Interviewer: The target is a bacterial SiaC family regulatory phosphoprotein domain-containing protein, possibly just one domain of it: MERLLIGASQKIPLVHMDADKGVIELKGRSTPEDTDKLFGPIIKWVEAYVNEAKPLTIVNFHFEYFNSSSTKALMRLINKMVALEKKDSYEIEINWLYFDEDMLEYGQDFEELSGLTFNFIESDYSNINFDLESY

The starting binder is a nanobody: QVQLVESGGGLVQSGDSLRLSCTASGRLFSRFTIGWYRQAPGKRRELVADIAPDGSTNYADSVKGRFTISRDNTKDTVYLQMNSLKPEDTAVYYCNADREAFGVDYWGKGTQVTVSS

Structure prediction before any mutation:
């Protein structure tokens, strides 16, 4: 399946999703004017990926901020990934990168509500690579 | 996942009391609005009472003064004390845990309350 690559702005995160590498990444800020326009394709991509997932899938979340509509969309997205954990031959590694306590608490909430296990990694938002050419 | 387990239902006579319990799994219990709903055969599920994280409560008009909802976050449990029960209170009672900020809620399997005249 084709990879999904979207460049970041002040309103949308960098999105990098590569089925061949088993990688799913969202980084930056998420305050889209139309949440479904941003997250609809992302959720559909994950739904398709679950059917042909790699033995190891690495998911990286590194948000500076996201609004209330993005919180709900992220919850839906993360719940779609539960199927990857329940398969005998598959493994999912979810990295929740954060710099402040509020973002850590959001990650802990997503972990509990989904039932998945996250790795919590402290990382300054300046460490996010926004250069599309490097992906 | 959040799991909810109701208990305390049964068969009682008109005028009796029952106390329902809803116990939730997970460390997020204190962040949920917990509600009791009921559904009689052939009827829509209706809110009976709920209790917010800050302790504020709502009651359906039909149960005000008779039912009391309370929560104990140290036991991850919400109680519904049902006094002066009437045959009209006969229903399956369901616990609901709502986390509106994340757009999710969870339901228990329900517990039967039957009030004979």
């Amino acid at each position: 399946m084709e990879r999904l690559l979207i460049g970041a702005s002040q309103k949308i995160p960098l999105v990098h999703m590569d089925a061949d590498k088993g990688v799913i990444e969202l980084k930056g800020r998420s305050t889209p004017e139309d949440t479904d326009k941003l997250f609809g394709p992302i959720i559909k991509w994950v739904e398709a990926y679950v059917n042909e997932a790699k033995p190891l899938t690495i998911v990286n979340f590194h948000f500076e901020y996201f609004n209330s509509s993005s919180t709900k969309a992220l919850m839906r997205l993360i719940n779609k990934m539960v199927a990857l954990e329940k398969k005998d031959s598959y493994e999912i590694e979810i990295n929740w990168l954060y710099f402040d306590e509020d973002m850590l608490e959001y990650g802990q909430d997503f972990e509990e509500l989904s039932g998945l296990t996250f790795n919590f990694i402290e990382s300054d938002y300046s460490n996010i690579n926004f250069d599309l050419e490097s992906y | 996942q959040v799991q909810l387990v109701e208990s305390g239902g049964g068969l009682v006579q008109s005028g009796d009391s029952l106390r329902l319990s809803c116990t939730a799994s997970g460390r997020l219990f204190s962040r949920f609005t917990i509600g009791w709903y009921r559904q009689a055969p052939g009827k829509r599920r209706e809110l009976v009472a709920d209790i917010a994280p800050d302790g504020s409560t709502n009651y359906a008009d039909s149960v005000k003064g008779r039912f009391t909802i309370s929560r104990d976050n140290t036991k991850d449990t919400v109680y519904l004390q049902m006094n002066s029960l009437k045959p009209e209170d006969t229903a399956v009672y369901y616990c609901n845990a709502d986390r509106e900020a994340f757009g999710v809620d969870y339901w228990g399997k329900g517990t039967q309350v039957t009030v004979s005249s």

How does it sit?

Designer: The structures and outcomes here are all computed predictions, not measurements. Numbering runs sequentially along each chain, without an antibody scheme. The nanobody lies against a largely helical surface. In CDR3, Phe102 and Val104 cover a hydrophobic patch around the target's Met75 and Leu113. In CDR1, Leu28 and Phe32 also meet Leu113, while Arg27 and Arg31 pair with acidic target residues.

Interviewer: The binder's Phe102 rests against the target's Thr71, Met75, Tyr106, Asp109, Phe110 and Leu113. Does F102M reduce the binder's hold?

Designer: Yes, the predicted hold is greatly reduced, and no reliable bound arrangement emerges. Methionine is hydrophobic too, but its flexible chain probably cannot fill this site as a flat ring does.

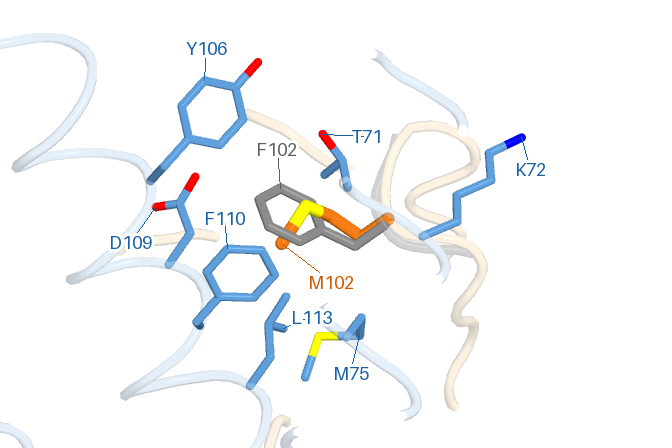
F102M is shown with the old side chain gray, the new one orange, and target residues, including Met75 and Phe110, blue. Here and below, any dashes link polar atoms that lie close in one sampled model; only those that persist from model to model count as bonds in the text.

Interviewer: In CDR3, Glu100 only grazes the target's Lys72. Does E100L help or hurt?

Designer: It hurts predicted binding, and the binder's placement becomes uncertain. Leucine may forfeit a loose attraction between glutamate and the positive lysine.

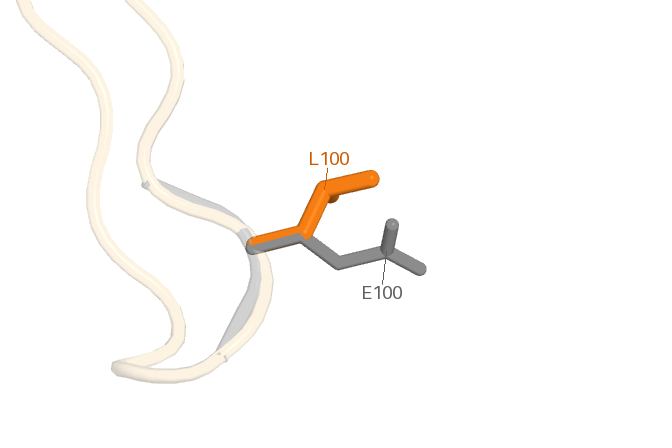
E100L is shown with no target residue close enough to draw.

Interviewer: Back at the binder's Phe102, in the hydrophobic patch, does binding get worse or better with F102W?

Designer: Much worse, the prediction says, with no dependable fit. Tryptophan keeps aromatic character, but its fused rings are probably too bulky or awkwardly shaped here.

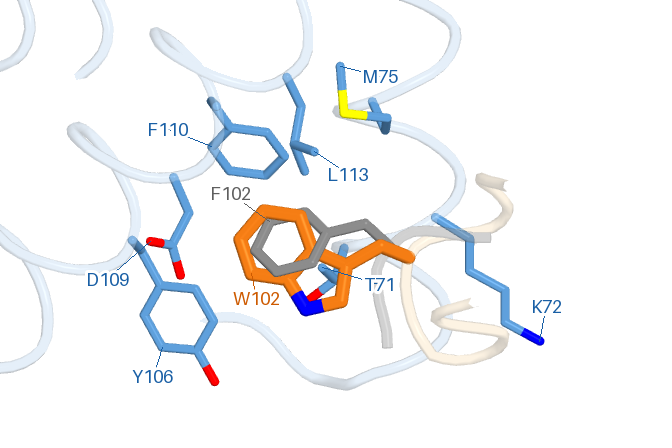
F102W is shown with target residues including Met75, Tyr106 and Phe110.

Interviewer: F102Y adds a hydroxyl to that same phenyl ring. Does binding go down?

Designer: No, predicted binding goes up, and this variant becomes the baseline. Tyr102 keeps the ring's contacts and adds a hydrogen bond to the target's Asp109. It seems to preserve the fit while giving an acidic neighbour a polar partner.

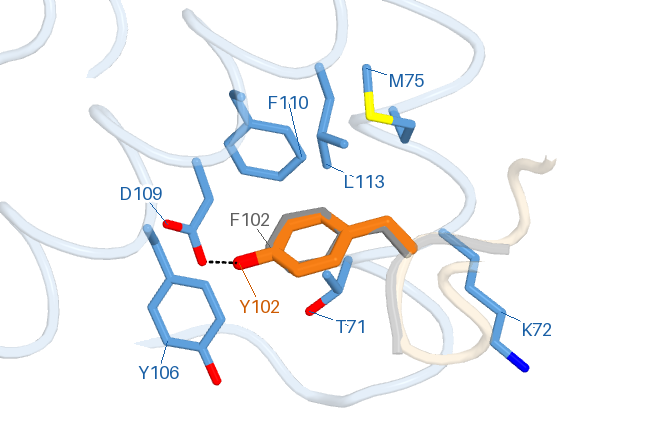
F102Y is shown with target residues including Met75, Asp109 and Phe110.

Interviewer: The binder's Leu28 lies against the target's Asp109, Glu112 and Leu113. Would L28I be preferred over the baseline?

Designer: No, neither is predicted to bind better, so leucine stays. Isoleucine, which branches nearer the backbone, makes no consistent target contact. The contacts do not explain why that costs so little.

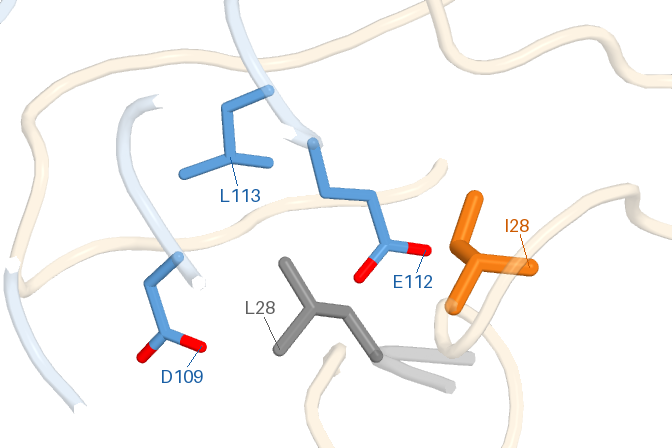
L28I is shown with the target's Asp109, Glu112 and Leu113.

Interviewer: Suppose E100W replaces the glutamate that brushes the target's Lys72. Does this become a poorer binder?

Designer: Yes, a far poorer one in the prediction, without a trustworthy position on the target. Losing the charge may contribute, and the large ring could also disturb CDR3.

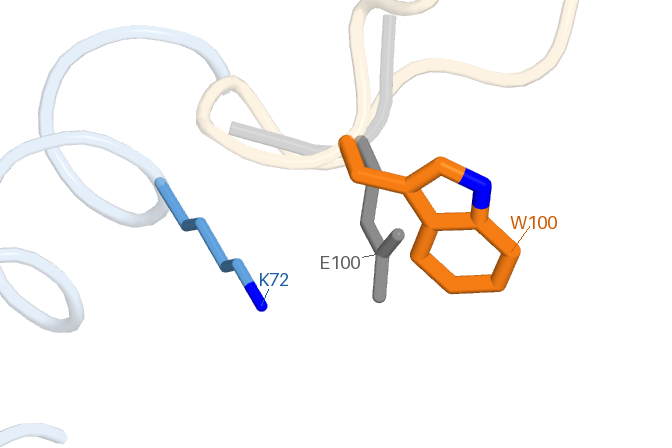
E100W is shown with the target's Lys72.

Interviewer: Does a smaller replacement for that lightly contacting glutamate, E100V, reduce the hold?

Designer: Yes, the modelled hold is reduced, although valine still skims the target's Lys72. Leucine, tryptophan and valine all trade a negative charge for a hydrophobic group, which suggests that charge or polarity matters here.

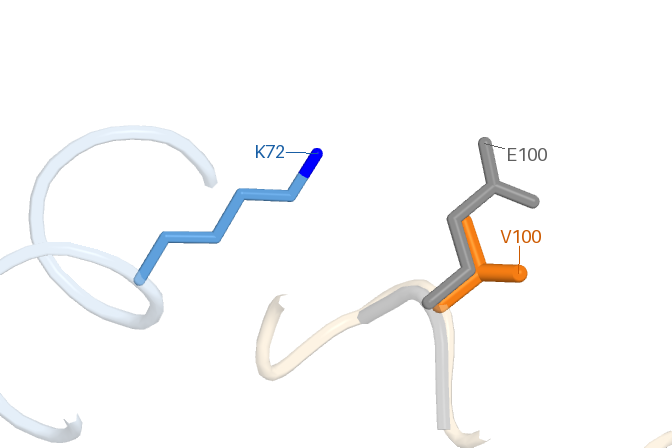
E100V is shown with the target's Lys72.

Interviewer: In the baseline, the binder's Arg27 forms salt bridges with the target's Asp109 and Glu112, and has hydrogen bonds and close packing with Gln108 and Glu112. Does R27M help or hurt?

Designer: It hurts computed binding. Met27 retains only faint contact with Glu112. The binder's Leu28 also loses the target's Asp109 and Leu113, and its Arg31 loses a salt bridge to the target's Glu105. Arginine probably anchors CDR1 on this acidic stretch.

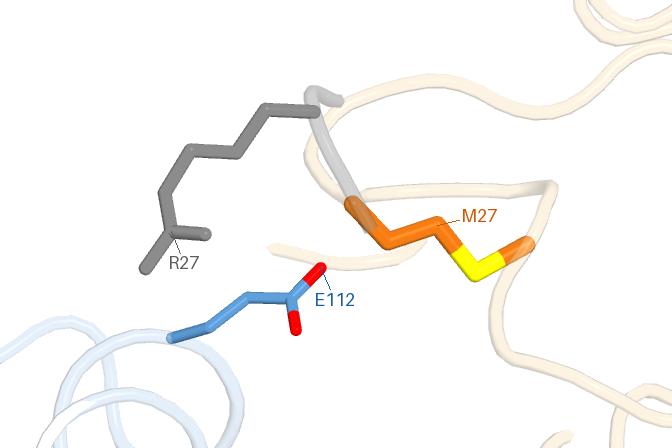
R27M is shown with the target's Glu112, the old binder overlaid on the new placement.

Interviewer: Next door, the binder's Gly26 hardly reaches the target's Glu112. Is binding worse or better with G26H?

Designer: Worse, by prediction. Histidine settles against Glu112, but the binder's Leu28 loses contact with the target's Leu113. The added side chain may shift the loop, gaining one contact at the expense of a more useful one.

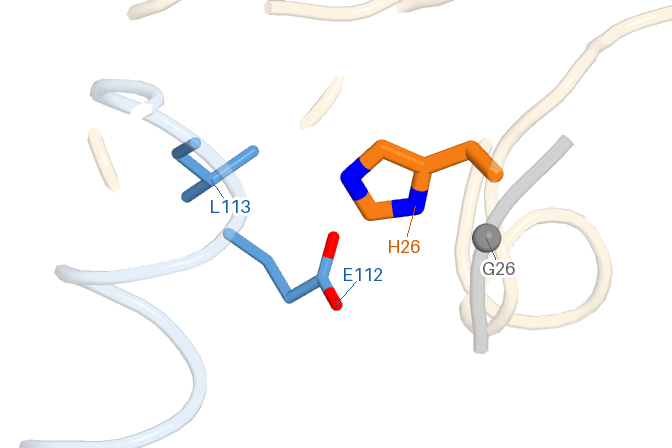
G26H is shown with the target's Glu112 and Leu113.

Interviewer: Gly103 in CDR3 has only marginal contact with the target's Lys72. After G103Q, does binding go down?

Designer: Yes, predicted binding falls sharply, and the complex has no well-defined arrangement. Glycine may supply the room or backbone freedom that the neighbouring Tyr102 needs.

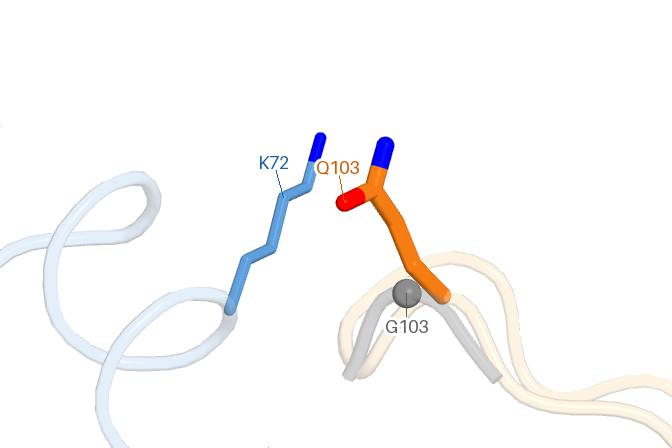
G103Q is shown with the target's Lys72.

Interviewer: G103A adds just a methyl group to that glycine near the target's Lys72. Would it be preferred over the baseline?

Designer: No, the baseline is expected to bind better. Alanine makes fuller contact with Lys72, yet that does not pay off. Its penalty is milder than glutamine's, consistent with a cramped turn that suits glycine.

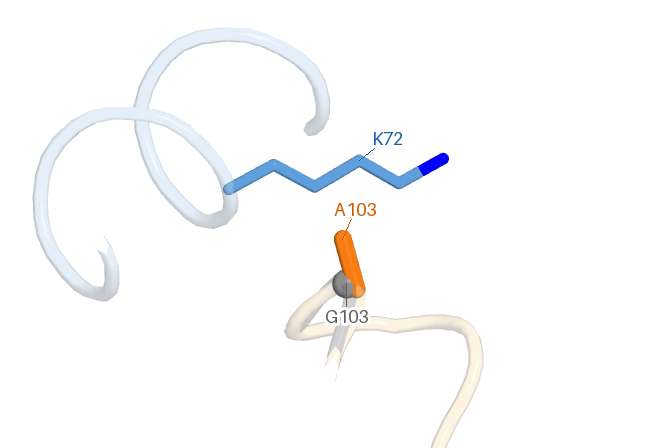
G103A is shown with the target's Lys72.

Interviewer: The binder's Val104 nestles against the target's Met75 and Leu113. Suppose V104Y is present. Is this a poorer binder?

Designer: Yes, it is predicted to be much poorer, and it cannot be placed with confidence. A site that accommodates compact valine probably lacks room for tyrosine.

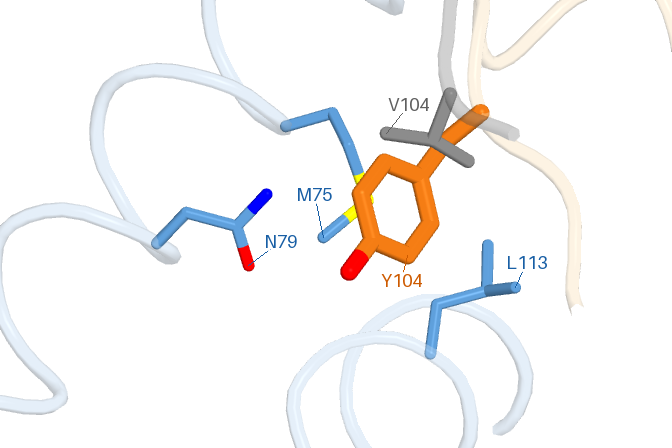
V104Y is shown with the target's Met75, Asn79 and Leu113.

Interviewer: The binder's Tyr102 fills the hydrophobic site and hydrogen-bonds to the target's Asp109. Does Y102I loosen the hold?

Designer: Yes, the computed hold is far weaker, with no convincing bound structure. Isoleucine has neither ring nor hydroxyl. Together with methionine and tryptophan, it suggests that the site needs the shape of a single aromatic ring as well as hydrophobicity.

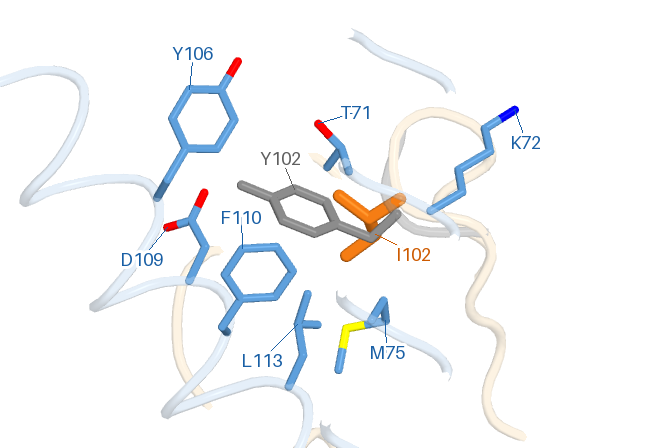
Y102I is overlaid on the earlier design's placement, with target residues including Met75, Asp109 and Phe110.

Interviewer: The binder's own Tyr106 leans on the target's Leu113 and hydrogen-bonds to its backbone. Does Y106F help or hurt?

Designer: Neither: predicted binding is about the same, and tyrosine stays. Phenylalanine keeps the packing without the hydrogen bond, so the ring appears to do most of the work.

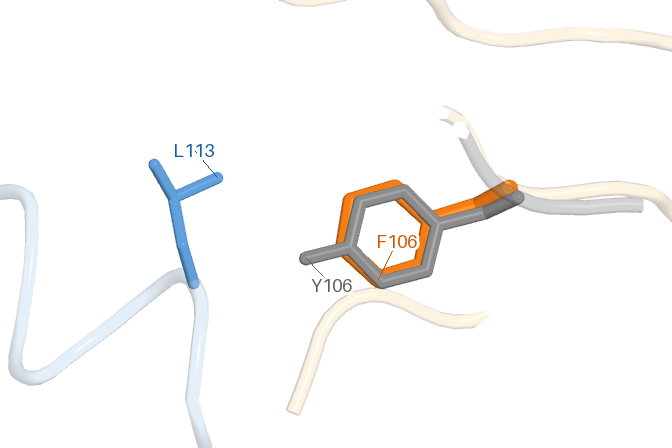
Y106F is shown with the target's Leu113.

Interviewer: The binder's Ala101 lightly contacts the target's Ser68, Thr71 and Lys72. Does binding get worse or better with A101D?

Designer: Better, according to the prediction, so A101D joins F102Y in the baseline. Aspartate only brushes Thr71 and Lys72, with no salt bridge, so the contacts offer no clear explanation. Longer-range attraction to the lysine is one possibility.

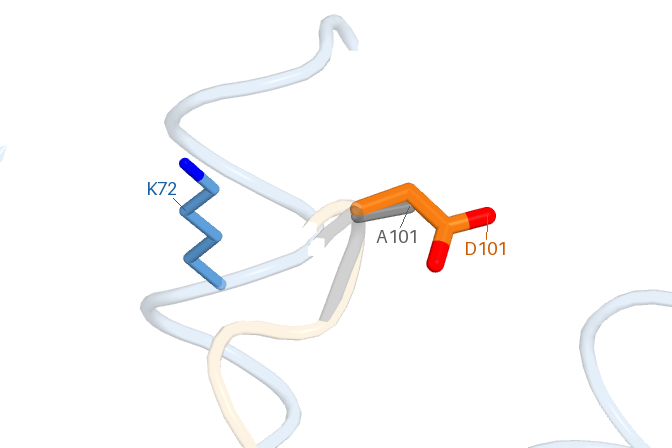
A101D is shown with the target's Lys72.

Interviewer: Y106M removes the binder's tyrosine that rests on the target's Leu113 and bonds to its backbone. Does binding go down?

Designer: Yes, modelled binding drops steeply. Methionine finds no lasting target contact, and the binder's Leu28 loses its contact with the target's Asp109. Since phenylalanine is tolerated, the missing ring is the likely cause.

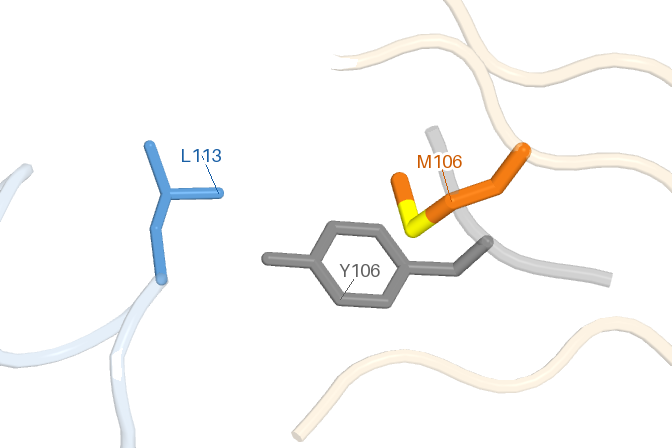
Y106M is shown with the target's Leu113.

Interviewer: The binder's Asp101 sits just within reach of the target's Thr71 and Lys72. Would D101Y be preferred over the baseline?

Designer: No, the baseline is predicted to bind far better, and the variant's placement is unreliable. Alanine and aspartate both fit, so tyrosine probably crowds the site as well as removing the charge.

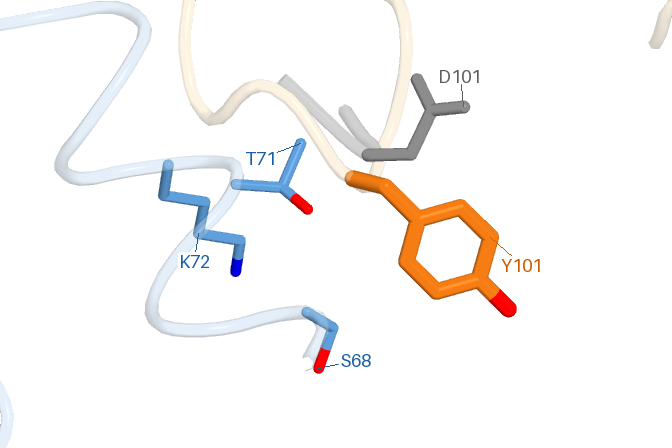
D101Y is shown with the target's Ser68, Thr71 and Lys72.

Interviewer: The binder's Arg99 forms a salt bridge with the target's Asp109. Suppose R99Q is present. Does the binder become poorer?

Designer: No, it is predicted to become better, and the replacement is kept. Gln99 has no persistent target contact, so the contacts do not explain the gain. The binder's Arg27, Arg31 and Tyr102 also engage Asp109, and removing Arg99 may relieve crowding of positive charge there.

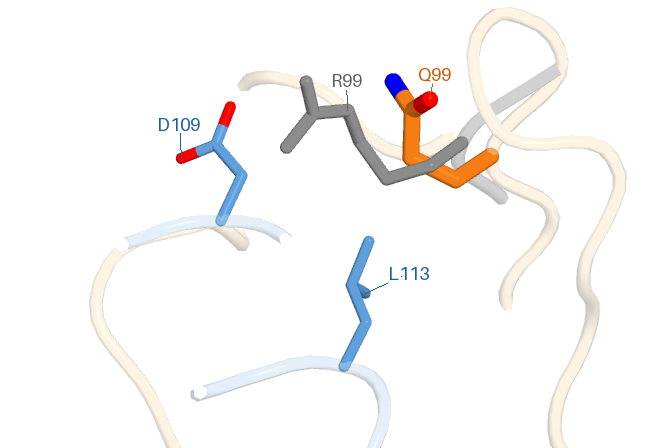
R99Q is shown with the target's Asp109 and Leu113.

Interviewer: Which design comes out best overall?

Designer: R99Q+A101D+F102Y, which has a confidently modelled interface and is predicted to bind far better than the start. Its sequence is: QVQLVESGGGLVQSGDSLRLSCTASGRLFSRFTIGWYRQAPGKRRELVADIAPDGSTNYADSVKGRFTISRDNTKDTVYLQMNSLKPEDTAVYYCNADQEDYGVDYWGKGTQVTVSS

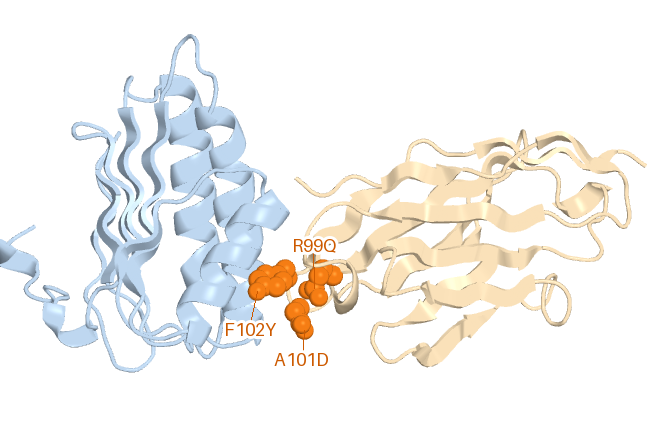
The whole final complex is shown with the target pale blue, the binder pale orange, and the side chains of R99Q+A101D+F102Y as orange spheres.

Interviewer: What does this target want from a binder?

Designer: The predictions favor a closely fitted cover for the hydrophobic patch around the target's Met75, Phe110 and Leu113. On the binder, that means a single aromatic ring at 102, preferably tyrosine for its hydrogen bond to the target's Asp109, with compact valine at 104 and tyrosine or phenylalanine at 106. The binder's Leu28 and Phe32 complete the cover, though isoleucine is tolerated at 28.

Around the patch, they favor matching charges. The binder's Arg27 and Arg31 face the target's acidic Glu105, Asp109 and Glu112, while its Glu100 and Asp101 lie near the target's Lys72. At binder position 99, neutral glutamine is preferred to arginine, even at the cost of a salt bridge.

They argue against giving the binder hydrophobic replacements at 27 or 100, bulky rings at 101 or 104, tryptophan at 102, or nonaromatic side chains at 102 or 106. They also favor keeping its glycines at 26 and 103, where a side chain can add contact and still weaken predicted binding.